A tryptophan in an exposed loop, just ahead of the active-site cysteine pair, marked the binding site on this thioredoxin from Myxococcota. The binder was an antibody Fv. All structures were computational models, and every effect on binding was predicted by scoring them rather than measured.

Target: MIRKCLSCGAKNRVPPDRLHQGPTCGQCKASLGPLDHPVALAHERGFDEFVRGASLPVLVDFWAPWCGPCRIVGPELEKLAKKHAGKLVVAKLNTEDVPAVARRFQISSIPTMVLFRAGKEAQRLSGAMPANAIEAELGL

Starting antibody: VH: EVQLVQSGAEVKKPGASVKVSCKASGYDFFNGPIHWVRQAPGQGLEWIGGIYPLFNVAIYRRKFQGRVTMTADTSTSTVYMELSSLRSEDTAVYYCARKRNDELDYWGQGTLVTVSS VL: DVQVTQSPSSLSASVGDRVTITCRSSQSVSDFYHGIGLSWYLHKPGKAPQLLIYEASTRASGVPDRFSGSGSGTDFTLTISSLQPEDFATYYCMQAFYMPVTFGQGTKVEIK

The predicted pose of the binder on its target:
């Protein structure tokens, strides 16, 4: 993924398998900090590389623009990404853009959140709910 | 390239039904639902509804609920919109369009439906 | 439902004029997680509508630089910096952030 240095503005590629490491800017050596916002997974290859390579648990939000409840849960997942930065990665997948992944994981309703650990599905949760409820249901 | 090709113009009498087809090509049929928009003579654009083939879900504007049915045939990458109990005010050009995220990026050529006695 | 209101309903302009069309939604059609669900279309008689601008400000592929969009929340603007003969048409804004999808009533740009 590409991350912008807050110190010098340089763009840095950070591989998913190094998310647990303290990544530094290649230009100015300042810390990039932990990932604290949702990552968009826009293609099947990108999903596979990211989820399989990530050194942290990955919570994937399967959503679509036409889905009213998806609009509700998105801001709650933003809160989780910030709160659990460095311990959990939140990712989002628009099923209109990446239907192949949605079919492969048999996503039959949206929103559906799937928690991956070490590249494998550990748990899933469907429906819109507050950030606290998501944490409680998934043991975060 | 992305193409949406619609069936030809139709002339119908009041009370009949019309079924307009929209054949998609140049992309994965599940990438972006097909939505239907019409324009009556002298009027603006009016959204009718959309179909999302991945979940086999159709969503209709409330005023068309009960008169419109949208279906998808994934084997032919074709969407159908059927409007029943036609009235003269249903005379319009009917467009299908691919919805990607929150925009309609590719449009069919339009199908004129004329309802007259 | 989210109401979308365009202003003006029509305008007369000359080739080379700067044209500004506004669009106001009855509630915000954006959030940080999902982006902005407001787009602009050009429509000429006998032709299909054409996407000009999406996410309030991003030009669609092949759309000339003279078209620009701005705004967030509830207030949005389409600007044509120097009107060309092919730009005389009806323009629509559309929100699709919430269902049902809703269009503005349209703005007809006519030659003066």
């Amino acid at each position: 993924m590409i991350r912008k240095c807050l110190s010098c503005g340089a763009k840095n590629r950070v591989p998913p398998d190094r998310l647990h490491q303290g990544p530094t800017c290649g230009q100015c050596k300042a810390s990039l900090g932990p990932l604290d916002h949702p990552v968009a997974l826009a293609h099947e290859r990108g999903f596979d590389e990211f989820v399989r390579g990530a050194s942290l648990p990955v919570l994937v939000d399967f959503w679509a623009p036409w889905c009213g409840p998806c609009r509700i849960v998105g801001p709650e997942l933003e809160k989780l990404a910030k709160k659990h930065a460095g311990k959990l990665v939140v990712a989002k997948l628009n099923t209109e853009d990446v239907p192949a992944v949605a079919r492969r994981f048999q996503i039959s309703s949206i929103p559906t959140m799937v928690l991956f650990r070490a590249g494998k599905e550990a748990q899933r949760l469907s429906g819109a709910m507050p950030a606290n409820a998501i944490e409680a249901e998934l043991g975060l | 390239e992305v193409q949406l090709v619609q069936s030809g113009a139709e002339v119908k009498k009041p009370g009949a039904s019309v079924k307009v087809s929209c054949k998609a090509s140049g992309y994965d049929f599940f990438n972006g639902p097909i939505h239907w928009v019409r324009q009556a003579p002298g009027q603006g654009l009016e959204w009718i509804g959309g179909i999302y083939p991945l979940f086999n879900v159709a969503i209709y504007r409330r005023k068309f609920q009960g008169r419109v049915t949208m279906t998808a045939d994934t084997s032919t990458s074709t969407v159908y919109m059927e409007l029943s109990s036609l009235r003269s005010e249903d005379t319009a050009v009917y467009y299908c369009a691919r919805k990607r995220n929150d925009e309609l990026d590719y449009w069919g050529q339009g199908t004129l439906v004329t309802v007259s006695s | 439902d989210v109401q979308v209101t365009q202003s003006p309903s029509s305008l007369s302009a000359s080739v080379g004029d700067r044209v500004t069309i506004t669009c106001r939604s009855s509630q915000s059609v954006s959030d940080f997680y999902h982006g902005i669900g407001l787009s602009w279309y050009l429509h000429k008689p006998g032709k299909a509508p054409q996407l000009l601008i999406y996410e309030a400000s991003t030009r669609a592929s092949g759309v000339p630089d003279r078209f620009s969009g701005s705004g967030s929340g509830t207030d949005f603007t389409l600007t044509i910096s120097s009107l060309q003969p092919e730009d005389f048409a009806t323009y629509y804004c559309m929100q699709a952030f919430y269902m049902p999808v809703t269009f503005g009533q349209g703005t007809k740009v006519e030659i003066k």

Antibody residues carry H: or L: for the heavy or light chain and are numbered sequentially along each. Target residues have no prefix.

At the start, H:Tyr52, H:Phe55, H:Ile59 and L:Met99 surrounded the tryptophan, Trp66. The heavy chain also covered an acidic loop bearing Glu96 and Asp97, while the light chain lay along the helical stretch from Cys70 to Glu78. Each design was compared with its parent, the best sequence up to that point.

H:Phe55Trp/L:His34Gln was strongly disfavored by the calculation. In the parent, the phenylalanine nestled among Trp66, Thr95, Ile107, Ser108 and Ile110, and the histidine lay against Trp63 and Arg71 while hydrogen-bonding to the Cys70 backbone. The variant could not be placed reliably, so its contacts were unknown. An oversized indole or the loss of the histidine ring could have been responsible.

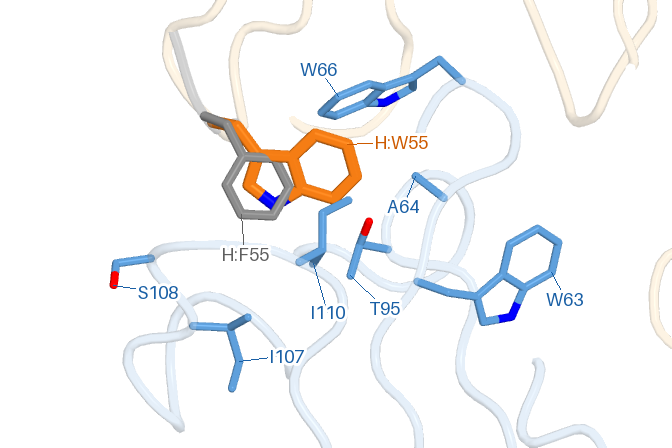
H:Phe55Trp is overlaid on the parent's pose near Trp66, Thr95 and Ile110, with the old side chain gray, the new one orange and target residues blue. Only one of the repeated predictions is pictured each time, with dashes for its possible hydrogen bonds; only those that persist from model to model count as bonds in the text.

H:Lys99Arg was predicted to strengthen binding and became the parent. The lysine had only grazed Pro65 and Glu96, whereas the arginine rested against Pro65. Packing by its larger side chain presumably outweighed both the nearby positive charge of Arg71 and the loss of a backbone hydrogen bond between H:Gly32 and Glu96.

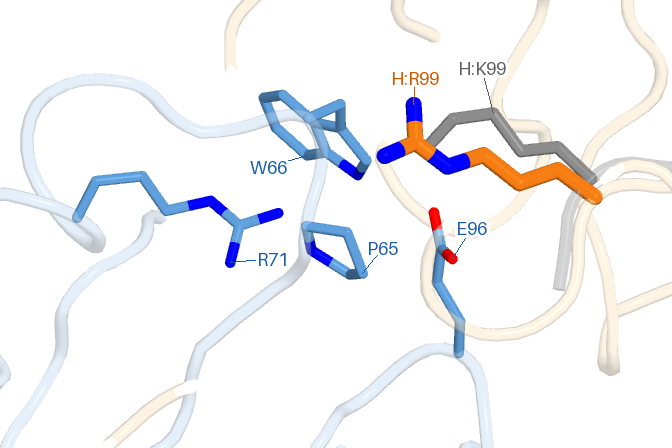
H:Lys99Arg is shown with Pro65, Trp66, Arg71 and Glu96.

H:Tyr52Ser was far superior by the score and was carried forward. Tyrosine had pressed against Trp66 and Glu96. Serine kept the tryptophan contact and offered the glutamate a hydrogen bond. H:Gly32 also recovered its bond to Glu96, as did L:His34 its bond to Cys70, suggesting that the smaller residue let the antibody seat more closely.

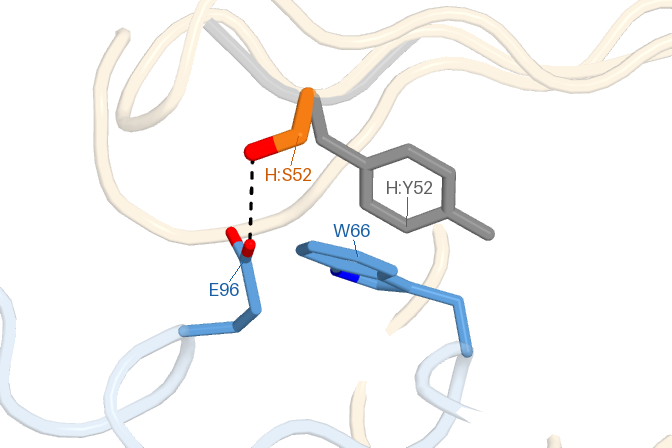
H:Tyr52Ser appears beside Trp66 and Glu96.

H:Phe30Leu/H:Asn101Ser was predicted to weaken binding and was dropped. Leucine still met Pro99 and Arg103, as phenylalanine had, but the short serine lost the asparagine's hydrogen bond to Asn94. The cost may have come from that bond, from a smaller packing surface, or from both.

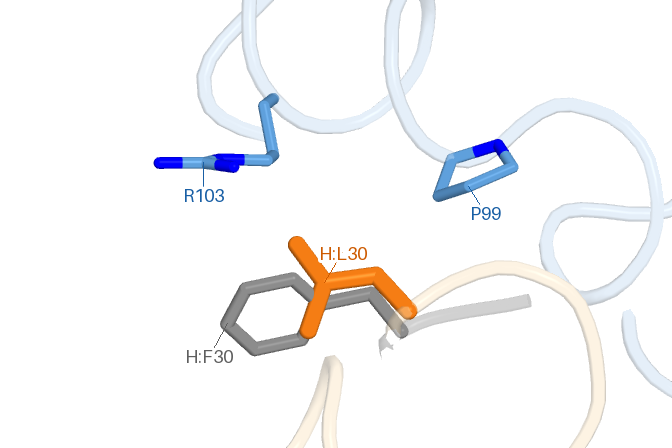
H:Phe30Leu is drawn with Pro99 and Arg103.

H:Pro33Asn/H:Leu54Met scored about level with the parent, which was retained. Asparagine hydrogen-bonded to Glu96 where proline had simply touched it, and H:Asn31 gained a bond to that residue's backbone, but H:Ser52 lost its own bond to Glu96. Methionine kept the leucine's contact with Pro99 while exchanging Thr95 and Arg103 for Ala102. Gains and losses seemed to cancel.

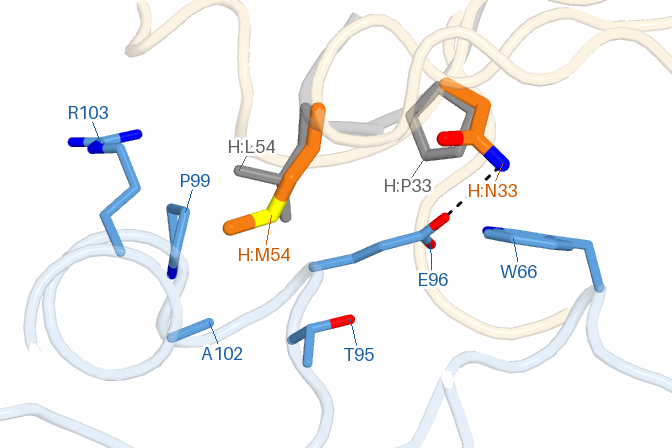
H:Pro33Asn/H:Leu54Met is shown among Thr95, Glu96, Pro99, Ala102 and Arg103.

H:Pro33Ser/L:Phe32Ser was predicted to stabilize the complex, and both swaps joined the parent. H:Ser33 made a backbone hydrogen bond to Glu96, plausibly using the amide hydrogen that proline lacks. L:Ser32 bonded to Glu78, replacing a ring that had scarcely reached Lys92. Nearby, H:Asn31 gained a bond to the Glu96 backbone and L:Tyr33 one to Glu78, while H:Gly32 and H:Ser52 lost their bonds to Glu96. Each new serine thus found an acidic partner, and neither could be credited alone.

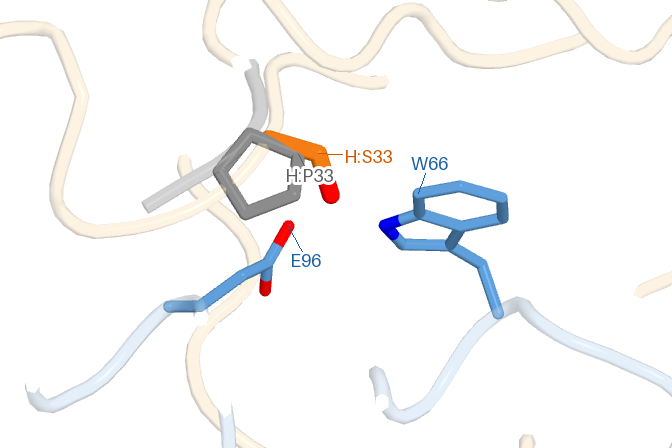
H:Pro33Ser is seen next to Trp66 and Glu96.

H:Ser33Asn/L:Ala96Arg was much less likely to bind, by the model, and was discarded. Asparagine still bonded to Glu96, though the serine's backbone bond was gone, and arginine, like alanine, only brushed Pro65 and Arg71. New salt bridges joined H:Asp28 to Arg103 and H:Arg99 to Glu96, but H:Asn31, H:Ser52 and H:Leu54 each lost a contact. Because H:Asn33 had been tolerated in another pairing, suspicion fell on the bulky cation near Arg71, although the contacts did not settle the matter.

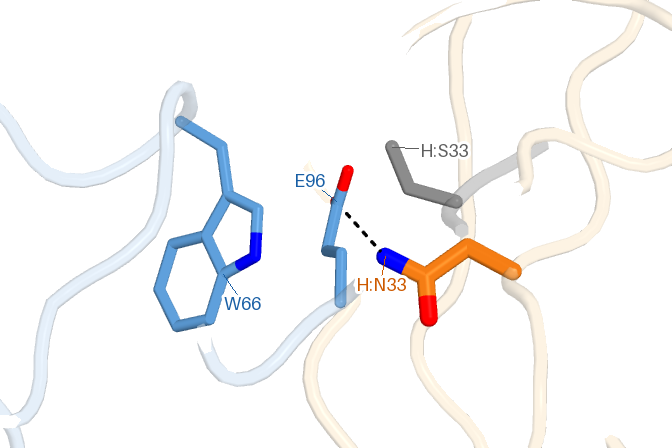
H:Ser33Asn is drawn with Trp66 and Glu96.

H:Asp102Ser left predicted binding essentially unchanged and was not adopted. The aspartate's salt bridge to Arg71 disappeared, while H:Gly32 regained its backbone bond to Glu96. Surface ion pairs often repay little more than the cost of shedding water, which may have applied here.

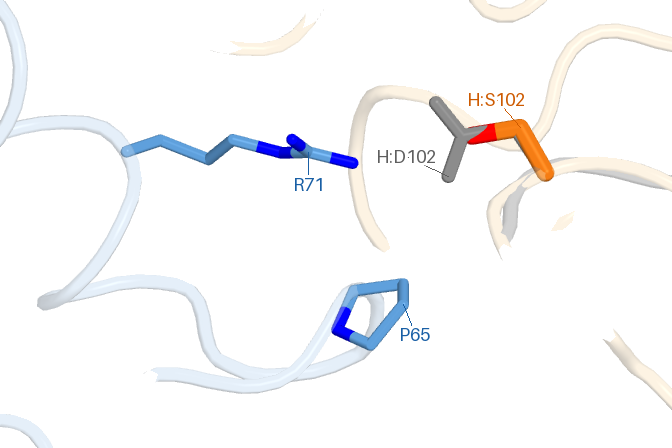
H:Asp102Ser appears with Pro65 and Arg71.

The calculation was indifferent to H:Asn31Ser, so the parent stood. Serine reproduced both of the asparagine's interactions, bonding to the Glu96 backbone and leaning on Pro99.

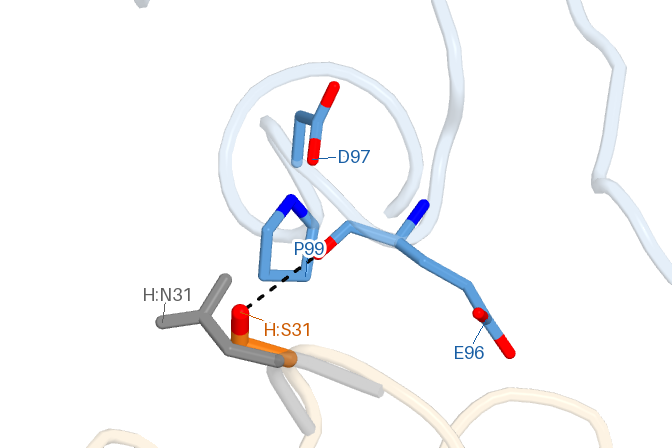
H:Asn31Ser is shown beside Glu96, Asp97 and Pro99.

H:Asn101Tyr was neither favored nor disfavored by the calculation and was set aside. The hydrogen bond to Asn94 gave way to bonding and packing with Asp97. H:Arg100 gained a bond to the Glu96 backbone, while H:Asn31 slipped from Pro99 and H:Leu54 from Arg103. Unlike the earlier serine, tyrosine apparently had enough reach to find a substitute partner.

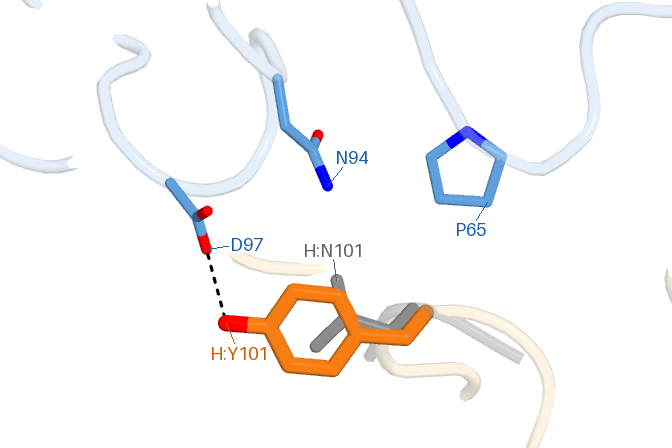
H:Asn101Tyr is pictured with Pro65, Asn94 and Asp97.

L:His34Phe was about as likely to bind as the parent, by the model, and histidine stayed. Phenylalanine gave up the hydrogen bond to Cys70 but spread its packing beyond Trp63 and Arg71 to Cys70 and Gly74. A flat ring seemed sufficient in this position.

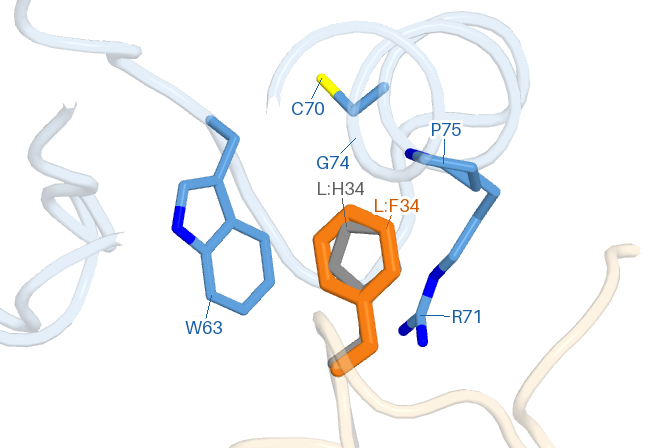
L:His34Phe is shown among Trp63, Cys70, Arg71 and Gly74.

H:Ser52Asp/L:His34Glu was predicted to destabilize the complex greatly and was rejected. Aspartate added a hydrogen bond to the existing Trp66 contact, and glutamate traded the Cys70 bond for salt bridges with Arg71 and Lys92. However, H:Ser33 and L:Ser32 lost their hydrogen bonds, and H:Leu54 left Thr95. Partly burying two carboxylates, one near Glu96, may have cost more than the new bonds returned, though the share of each swap was unknown.

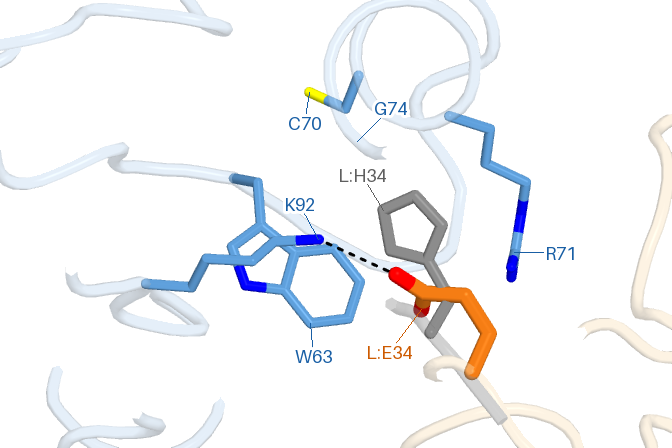
L:His34Glu is drawn with Trp63, Cys70, Arg71 and Lys92.

H:Gly32Glu/H:Arg100Met was far inferior by the score and went no further. Replacing glycine brought a negative charge close to Glu96 and Asp97, while methionine removed the salt bridge to Asp97. H:Asn31 also lost its bond to Glu96, and H:Val57 its contact with Trp66. Repulsion from the acidic loop was a likely cause.

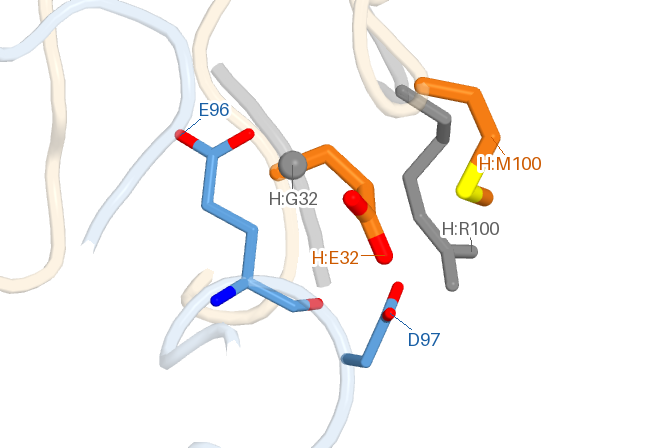
H:Gly32Glu/H:Arg100Met appears with Glu96 and Asp97.

H:Arg100Asn made no appreciable difference to predicted binding, and arginine was kept. The Asp97 salt bridge was again lost, but H:Asn31 and H:Gly32 gained bonds to the backbones of Asp97 and Glu96, respectively. The bridge therefore looked dispensable, which pointed to H:Glu32 as the probable liability in the preceding design.

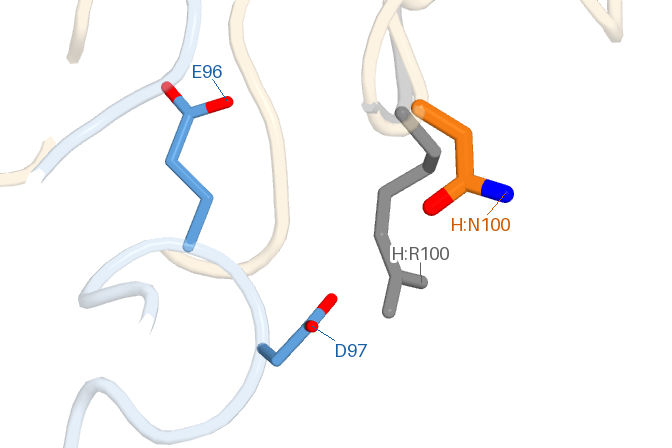
H:Arg100Asn is seen beside Glu96 and Asp97.

With H:Asn31Ile, the computed stability of the complex held steady, and the parent remained. Isoleucine preserved the Pro99 contact but lost the hydrogen bond to Glu96. H:Ser33 also released that residue as H:Gly32 engaged it, suggesting that neighbors in this loop could stand in for one another.

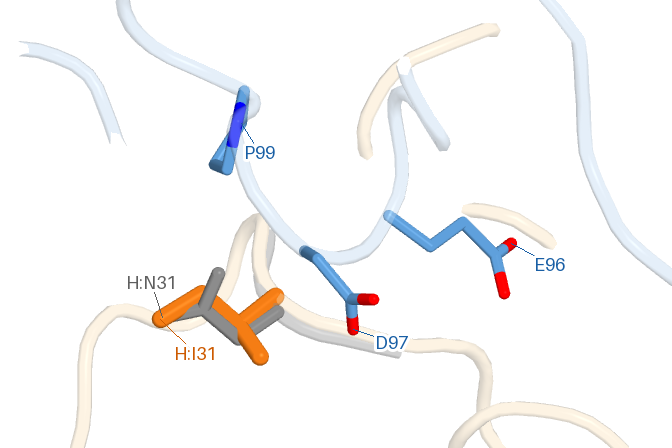
H:Asn31Ile is shown with Glu96, Asp97 and Pro99.

H:Phe30Tyr/H:Ile59Leu was comparable to the parent by the score and did not replace it. Both conservative swaps preserved the old contacts, with the aromatic ring against Pro99 and Arg103 and the aliphatic chain against Trp66.

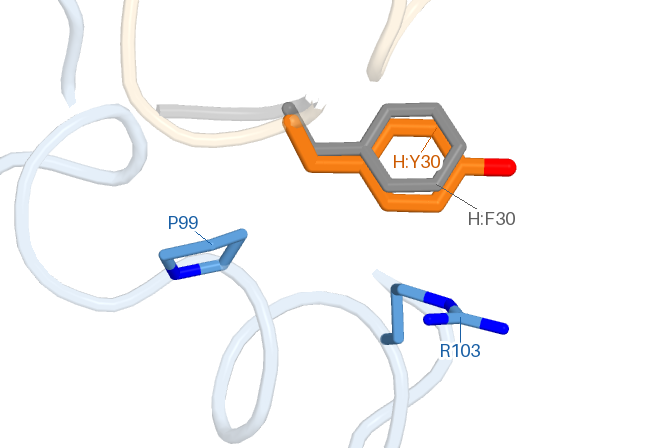
H:Phe30Tyr is pictured with Pro99 and Arg103.

The best design overall carried H:Pro33Ser/H:Tyr52Ser/H:Lys99Arg/L:Phe32Ser. Its interface was modelled with confidence, and it was predicted to bind far better than the starting antibody.

Best design: VH: EVQLVQSGAEVKKPGASVKVSCKASGYDFFNGSIHWVRQAPGQGLEWIGGISPLFNVAIYRRKFQGRVTMTADTSTSTVYMELSSLRSEDTAVYYCARRRNDELDYWGQGTLVTVSS VL: DVQVTQSPSSLSASVGDRVTITCRSSQSVSDSYHGIGLSWYLHKPGKAPQLLIYEASTRASGVPDRFSGSGSGTDFTLTISSLQPEDFATYYCMQAFYMPVTFGQGTKVEIK

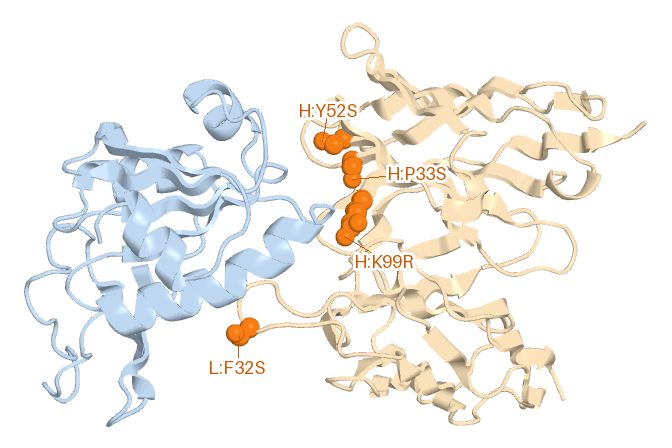
The whole final complex is shown with the target pale blue, the antibody pale orange and the side chains that differ from the start as orange spheres.

Taken together, the predictions favored a binder that enclosed Trp66 with nonpolar side chains at H:55, H:57, H:59 and L:99 and approached Glu96 with small, neutral ones. Serine at H:52 gave the largest single gain, arginine was preferred to lysine at H:99, and serines at H:33 and L:32 helped as a pair. Along the helix, the best design kept the extensive contacts of L:Tyr33, which was never varied, and a ring at L:34, where histidine and phenylalanine scored alike. H:30 accepted phenylalanine or tyrosine, H:101 suited a residue able to reach a hydrogen-bond partner, and H:31, H:100 and H:102 tolerated the single swaps tried.

The strongly disfavored designs were all double swaps, so their warnings were less specific. They argued against acids at H:32 and H:52, flexible polar replacements for the ring at L:34, tryptophan at H:55 and arginine at L:96. On this surface, the calculation appeared to reward close fit and neutral hydrogen-bonding groups more than added salt bridges.